# Reading a nanobody interface with ribosome hibernation promoting factor

The target is ribosome hibernation promoting factor: MNLTISGHHLDLTAPIRAYTKEKMKRLERHFDHLIDAQVILSVEKERQKAEATIRCSGATLHAEAIHSDLYAAIDLLADKLDQQTRKHKDKRRDHHASEVVHHQASL

The starting nanobody, numbered sequentially along its chain: EVQLVESGGGLVQPGGSLRLSCAASGFKSPVSSSAWFRQAPGKEREGVSGINTYRGKTYYADSVKGRFTISSDNAKNTVYLQMNSLRPEDTAVYYCARAFAGISRLWKAEFADYWGKGTLVTVSS

Structure prediction before any mutation:
């Protein structure tokens, strides 16, 4: 997965980059079709925001999370994206399975 | 450029007091937590005290409870450690650390986005 991390009014430190990279790499365990991801991190007092747009085969997924701890916000973001990628994978499987059954029955 | 600068270290007699300061500059946004760590010669670095930037919740190592007080001045972007009733065992280089993580994560993992260079505290007769 081609990963871009940027900060909005935030200096990206090596720990932030490493933590975000590790969490996003874990998504690839569930999907081999992740093409690229853009993560935007921002800080405003107690509202630490992590948001991402992920491009998959034939789809674009988006999620965001807010927490008082930026690393916790990244955790929540990763959880939301993991759930979305699993749902997208399931829809592709169901579509393919339904398509095959339909084609066979028409014979 | 982001910098953390510790000051206030020095030589002090047992039972004396020192106040350490950790001034931050060049930050685009405030951090979530700050902590003081120390490392004595031949020992591993250990957590001393920590503070949440906005909520002000504080943490202390058992060895310093009742003697040390952490505080912050968010307007000056500065964190302080008031050290009273100093003992020879408190002799160490004291490091300031700051993170966009919560204080529990910073404390447990010695996990910081920024580290200072340290200030030496010597407690000796």
């Amino acid at each position: 997965m081609n990963l871009t991390i940027s900060g909005h009014h935030l200096d990206l430190t090596a720990p932030i980059r490493a933590y975000t990279k590790e969490k996003m790499k874990r998504l690839e365990r569930h999907f081999d079709h992740l093409i690229d991801a853009q993560v935007i991190l921002s800080v405003e007092k107690e509202r630490q925001k992590a948001e991402a747009t992920i491009r998959c085969s034939g789809a674009t997924l988006h999620a965001e999370a807010i927490h008082s701890d930026l690393y916790a916000a990244i955790d929540l973001l990763a959880d939301k994206l993991d759930q979305q990628t699993r749902k997208h994978k399931d829809k592709r499987r169901d579509h393919h399975a339904s398509e095959v059954v339909h084609h066979q029955a028409s014979l | 450029e982001v910098q953390l600068v510790e000051s206030g270290g020095g030589l002090v007699q047992p039972g004396g007091s020192l106040r350490l300061s950790c001034a931050a500059s060049g930050f685009k946004s405030p951090v979530s937590s700050s902590a003081w760590f120390r490392q004595a010669p031949g020992k591993e670095r250990e957590g001393v005290s920590g503070i949440n930037t906005y909520r002000g919740k504080t943490y202390y190592a058992d060895s310093v409870k009742g003697r040390f007080t952490i505080s912050s001045d968010n307007a000056k972007n500065t964190v302080y450690l008031q050290m009273n009733s100093l003992r020879p065992e408190d002799t160490a280089v004291y490091y300031c650390a700051r993170a966009f993580a919560g204080i529990s994560r910073l404390w447990k993992a010695e996990f910081a986005d920024y580290w200072g260079k340290g200030t030496l505290v010597t407690v000796s007769s």

All structures and binding outcomes here come from computation, not measurement.

## The CDR3 core and flanking contacts

Binder Ser32 in CDR1 hydrogen-bonds to target Gln48 and the Ser68 backbone, while binder Phe111 in CDR3 rests against target Tyr71. Is Ser32→Phe + Phe111→Gly tolerated without loss of predicted affinity?

No, predicted affinity falls sharply, and the starting design remains the baseline. No reliable bound arrangement emerges. Crowding at 32 or lost ring packing at 111 could be responsible.

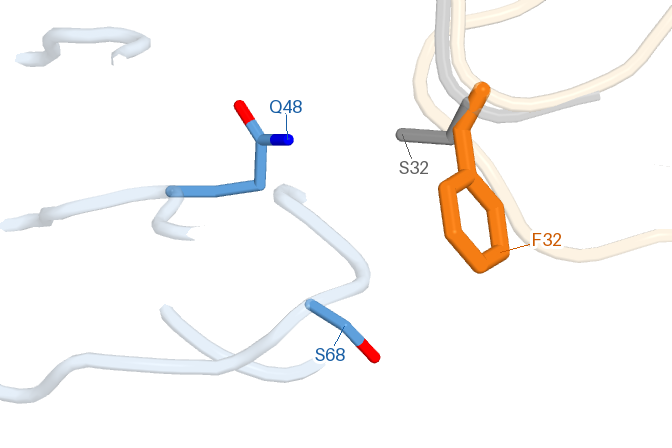
Ser32→Phe, with the old side chain gray, the new one orange, and target Gln48 and Ser68 blue. These views use one predicted model apiece and draw its polar contacts as dashes; the text goes by what most predictions agree on, which may be fewer bonds.

Binder Ala101 in CDR3 sits against target Tyr71. Would Ala101→Ser be a step backward?

Yes, predicted binding worsens. Serine still meets that ring, but binder Ser29 loses its hydrogen bond to the target's His9 backbone. A hydroxyl may suit this aromatic surface less than a plain methyl.

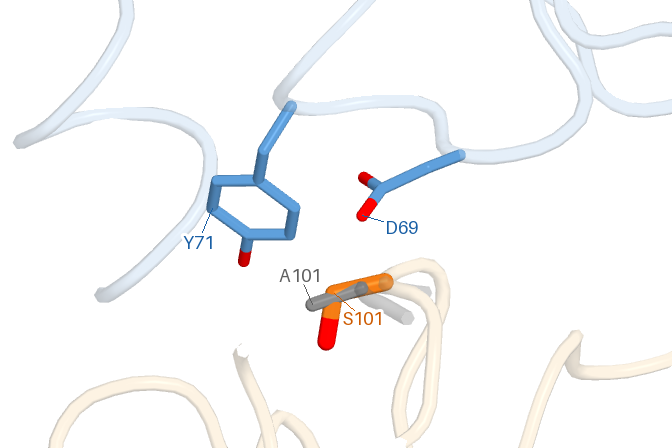
Ala101→Ser beside target Asp69 and Tyr71.

How does Ala101→Pro, at that same contact with target Tyr71, compare with the baseline?

It is predicted to bind far more weakly, with no dependable placement on the target. Proline's constrained backbone may distort the loop.

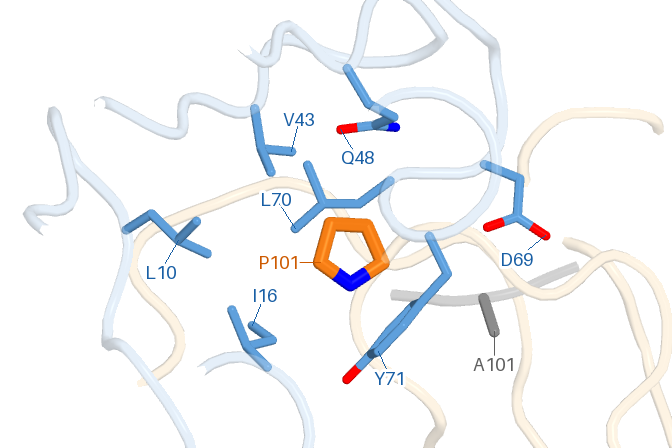
Ala101→Pro overlaid on the baseline pose, near target Asp69, Leu70 and Tyr71.

Binder Tyr54 in CDR2 lies against target Lys45 and Glu46, and binder Phe111 against target Tyr71. If only predicted improvements merit the budget, does Tyr54→Pro + Phe111→Pro qualify?

It doesn't; computed binding goes down. Binder Pro54 retains only target Glu46, binder Pro111 meets target Pro15 instead, and binder Pro30 gains contact with target Val43. These contacts probably cannot replace the broad aromatic surfaces.

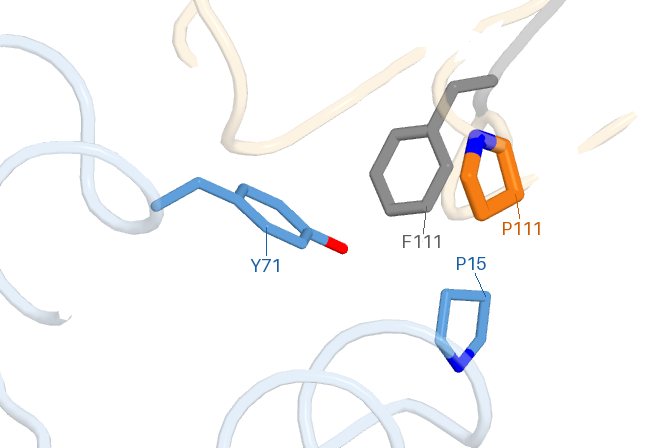
Phe111→Pro with target Pro15 and Tyr71.

Binder Phe100 in CDR3 nestles among target Leu10, Ile16, Val43 and Leu70, sharing a backbone hydrogen bond with the last. Is binding enhanced by Phe100→Tyr?

Yes, predicted binding is enhanced, and this becomes the baseline. The contacts are unchanged, so they do not explain the gain. Tyrosine preserves the ring that suits this hydrophobic patch.

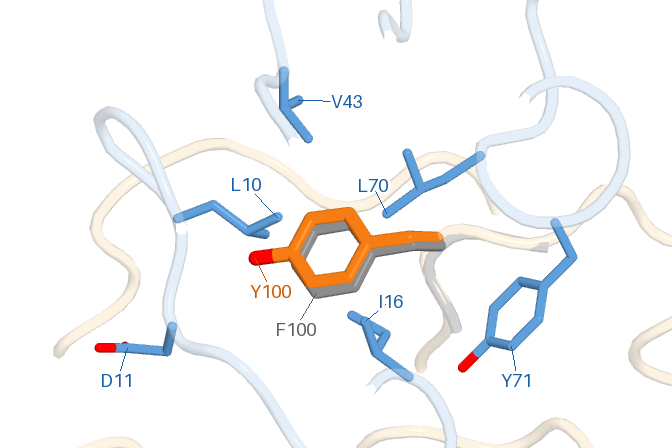
Phe100→Tyr among target Leu10, Ile16, Val43 and Leu70.

Binder Arg105 in CDR3 forms salt bridges with target Asp69 and Asp75, hydrogen-bonds to target Tyr19 and leans on target Tyr71. Binder Tyr54 touches target Lys45 and Glu46. What happens with Tyr54→Leu + Arg105→Pro?

Predicted binding deteriorates greatly, and the docking becomes uncertain. Losing the positive charge beside the aspartates is a plausible cause, though neither mutation is isolated.

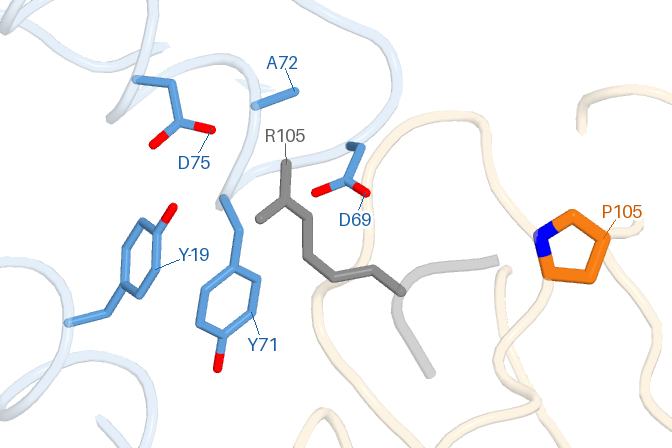
Arg105→Pro overlaid on the baseline pose, near target Tyr19, Asp69, Tyr71 and Asp75.

Binder Tyr100 occupies the hydrophobic patch, and the backbone of binder Gly102 hydrogen-bonds to target Asp69. Is Tyr100→Lys + Gly102→Asn tolerated?

No, much of the predicted affinity is lost, and no convincing complex forms. Placing a charge among hydrocarbon side chains is probably costly; this round cannot judge the asparagine separately.

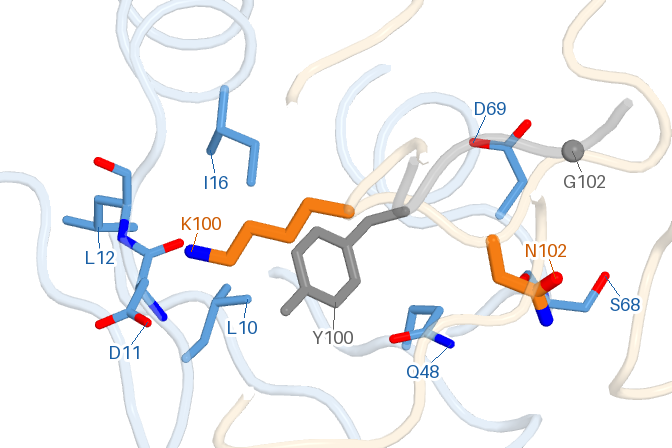
Tyr100→Lys + Gly102→Asn overlaid on the baseline pose, near target Leu10, Ile16 and Asp69.

Binder Ala101 contacts target Tyr71, while binder Ala112, also in CDR3, only grazes target Pro15. Would Ala101→Arg + Ala112→Ile be a step backward?

Yes, modelled binding worsens greatly, leaving no trustworthy pose. The larger side chains may crowd the interface or reshape CDR3.

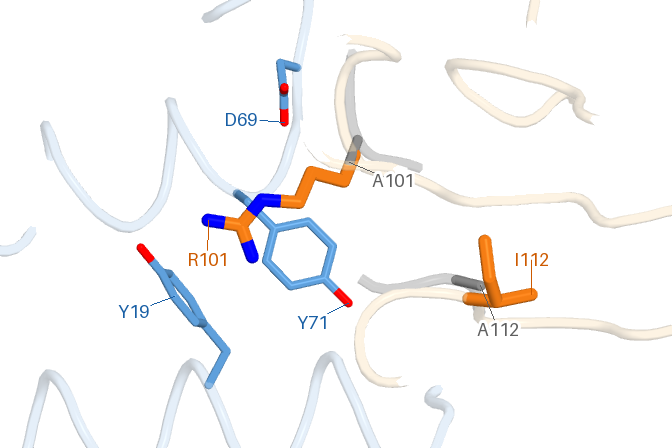
Ala101→Arg + Ala112→Ile with target Tyr19, Asp69 and Tyr71.

## Around target Gln48, Ser68 and Asp69

In the current baseline, binder Ser32 hydrogen-bonds to target Gln48. How does Ser32→Asn compare?

It is predicted to bind more weakly. Asparagine bonds to the target's Ser68 backbone instead, and binder Tyr114 gains a hydrogen bond to target Asp11. The amide may fit less comfortably, but the contacts offer no clear explanation.

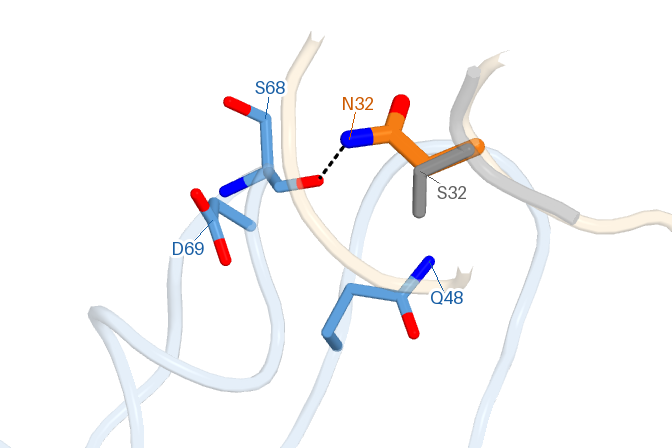
Ser32→Asn with target Gln48, Ser68 and Asp69.

Binder Ser32 bonds to target Gln48, and binder Gly102 to target Asp69. Does Ser32→Ile + Gly102→Asn qualify for a budget reserved for predicted gains?

It qualifies; computed binding goes up, and both mutations join the baseline. Both side chains press against target Asp69, and the backbone bond at 102 survives. The added packing may outweigh the lost bond to target Gln48, though neither mutation earns sole credit.

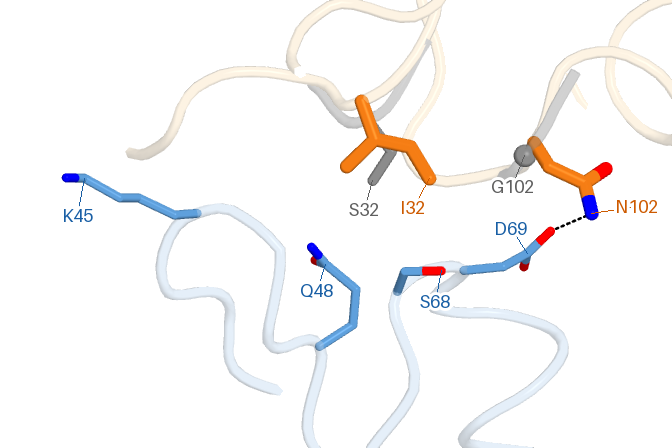
Ser32→Ile + Gly102→Asn with target Lys45, Gln48, Ser68 and Asp69.

## CDR3 and the target's helices

Binder Pro30 in CDR1 brushes target Val43. Binder Asp113 in CDR3 hydrogen-bonds to target Thr13 and Tyr71 and touches target Ile16. Is binding enhanced by Pro30→Leu + Asp113→Glu?

No, predicted binding is greatly diminished. Glutamate keeps the hydrogen bonds, but leucine finds no lasting contact and binder Ser29 leaves target Val43. Proline may have been shaping CDR1, or the longer acid may strain the fit.

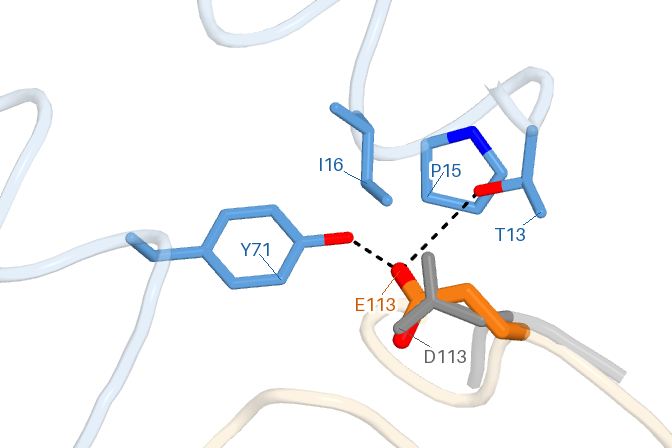
Asp113→Glu with target Thr13, Pro15, Ile16 and Tyr71.

Binder Tyr54 meets target Lys45 and Glu46, while binder Tyr100 now touches target Leu10, Val43 and Leu70. What happens with Tyr54→Leu + Tyr100→Ala?

Binding is expected to deteriorate severely, and the nanobody cannot be placed reliably. Alanine probably leaves the hydrophobic patch uncovered, although the leucine may contribute.

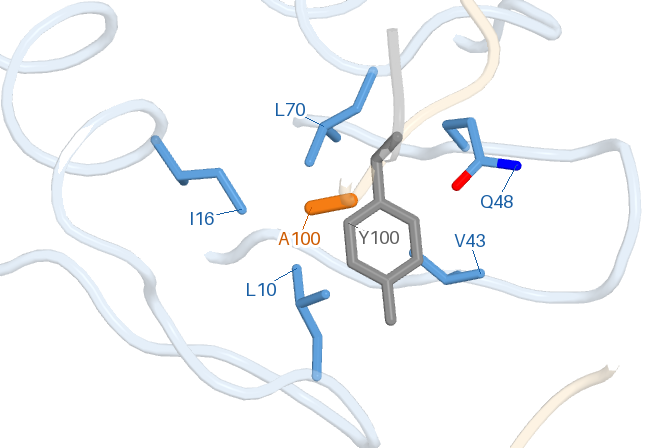
Tyr100→Ala overlaid on the baseline pose, near target Leu10, Ile16, Val43 and Leu70.

Binder Ala112 scarcely reaches target Pro15. Is Ala112→Val tolerated?

No, predicted affinity drops steeply. Valine makes the same marginal contact, so the interface does not explain the loss. Its branched side chain may sit poorly in this version of the loop.

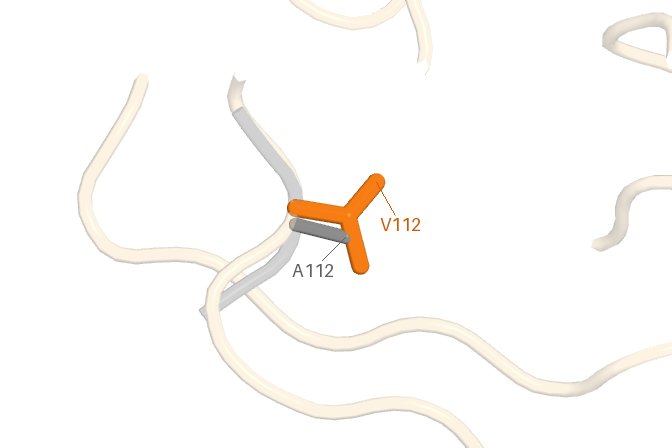
Ala112→Val, with no target residue close enough to draw.

Binder Asn102 rests against and bonds to target Asp69, while binder Arg105 engages target Tyr19, Asp69, Tyr71 and Asp75. Would Asn102→Val + Arg105→Gln be a step backward?

Yes, computed binding worsens greatly, with no well-defined complex. Neutral glutamine cannot form salt bridges, and valine may suit this acidic surface poorly.

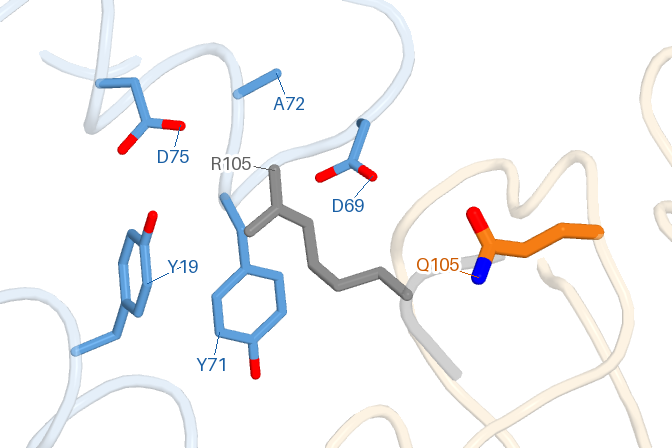
Arg105→Gln overlaid on the baseline pose, near target Tyr19, Asp69, Tyr71 and Asp75.

Binder Phe111 now lies against target Tyr19 and Tyr71, and binder Asp113 bonds to target Thr13 and Tyr71. How does Phe111→Val + Asp113→Leu compare with the baseline?

It is predicted to bind much more weakly. Valine touches target Tyr71 and bonds to it through the backbone, but misses target Tyr19. Leucine meets target Ile16 and Tyr71 without hydrogen bonding. Elsewhere, binder Tyr114 bonds to the target's Asp11 backbone, and binder Lys28 leaves target Leu10. The gains apparently cannot replace the ring and carboxylate.

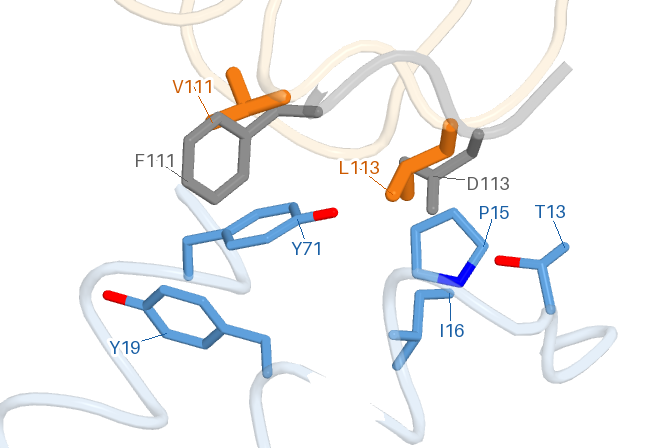
Phe111→Val + Asp113→Leu with target Thr13, Ile16, Tyr19 and Tyr71.

Binder Ala99 in CDR3 has no consistent target contact, and binder Ala112 skims target Pro15. Does Ala99→Gly + Ala112→Val qualify as an improvement worth funding?

It qualifies; predicted binding rises, and both mutations enter the baseline. Neither position gains contacts, but binder Tyr114 now hydrogen-bonds to target Asp11. Since valine alone fares badly in the same background, glycine may give the loop the room or flexibility to accommodate it.

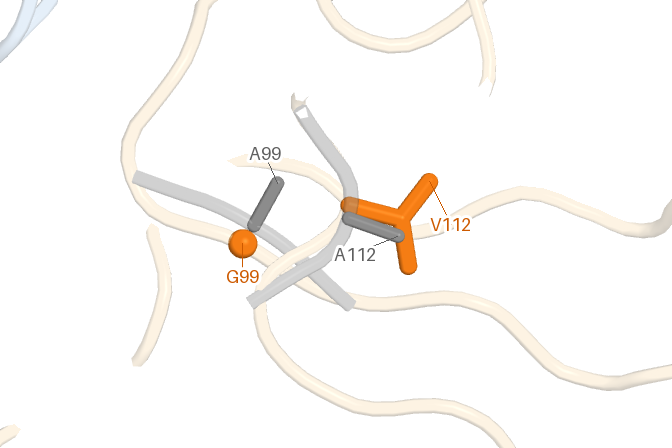
Ala99→Gly + Ala112→Val, with no target residue close enough to draw.

Binder Tyr100 covers target Leu10, Val43 and Leu70, while binder Val112 grazes target Pro15. Is binding enhanced by the reversions Tyr100→Phe + Val112→Ala?

No, modelled binding is diminished. Phenylalanine keeps the contacts and adds target Ile16, while alanine still brushes target Pro15. The contacts leave the loss unexplained, though it agrees with the earlier preference for tyrosine.

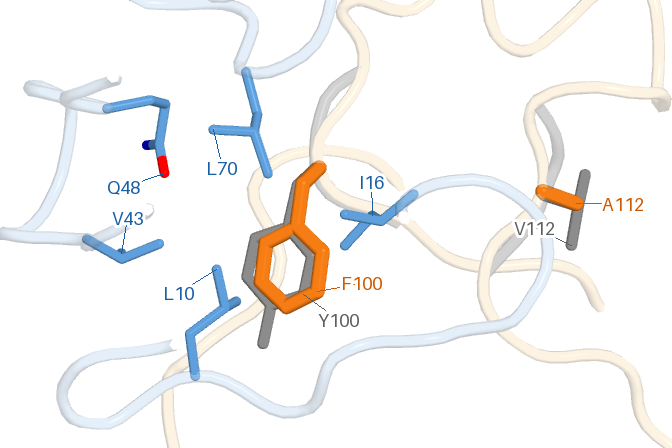
Tyr100→Phe + Val112→Ala with target Leu10, Ile16, Val43 and Leu70.

Binder Arg105 pairs with target Asp69 and Asp75 and touches target Tyr71; binder Phe111 meets target Tyr19 and Tyr71. What happens with Arg105→Phe + Phe111→Leu?

Predicted binding deteriorates sharply. Leucine retains its neighbors, but binder Phe105 hardly reaches target Asp69, and binder Tyr114 loses its bond to target Asp11. The missing salt bridges are the likeliest cause.

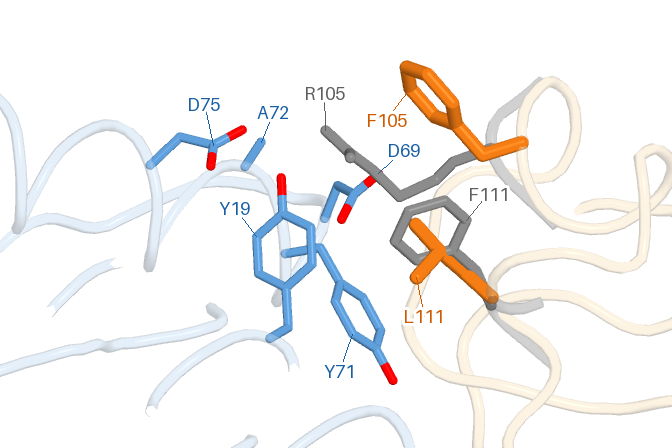
Arg105→Phe + Phe111→Leu with target Tyr19, Asp69, Tyr71 and Asp75.

## The whole interface

The best design carries Ser32→Ile + Ala99→Gly + Phe100→Tyr + Gly102→Asn + Ala112→Val and is predicted to bind far better than the start.

Its sequence: EVQLVESGGGLVQPGGSLRLSCAASGFKSPVISSAWFRQAPGKEREGVSGINTYRGKTYYADSVKGRFTISSDNAKNTVYLQMNSLRPEDTAVYYCARGYANISRLWKAEFVDYWGKGTLVTVSS

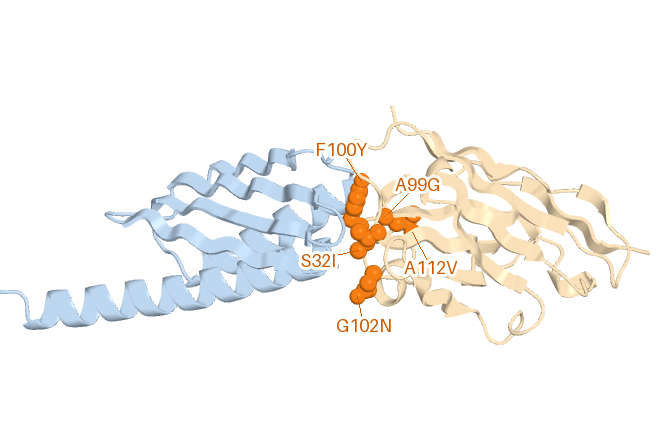
The final complex, with the target pale blue, the binder pale orange and side chains that differ from the start as orange spheres.

The predictions favor an interface carried by CDR3: an aromatic residue at binder position 100, preferably tyrosine, on the hydrophobic patch, and arginine at 105 facing target Asp69 and Asp75. Around target Tyr71, they favor small alanine at binder position 101, a ring at 111 and hydrogen-bonding aspartate at 113. Evidence for 105, 111 and 113 comes only from paired mutations.

Binder Ile32 with Asn102, and Gly99 with Val112, are favored as pairs. Supporting contacts link binder Lys28 and Tyr114 to target Asp11, and binder Tyr54 and Arg55 to target Glu46.

The predictions argue against a charged or tiny residue at binder position 100, serine or proline at 101, losing the charge at 105, and enlarging 112 without glycine at 99.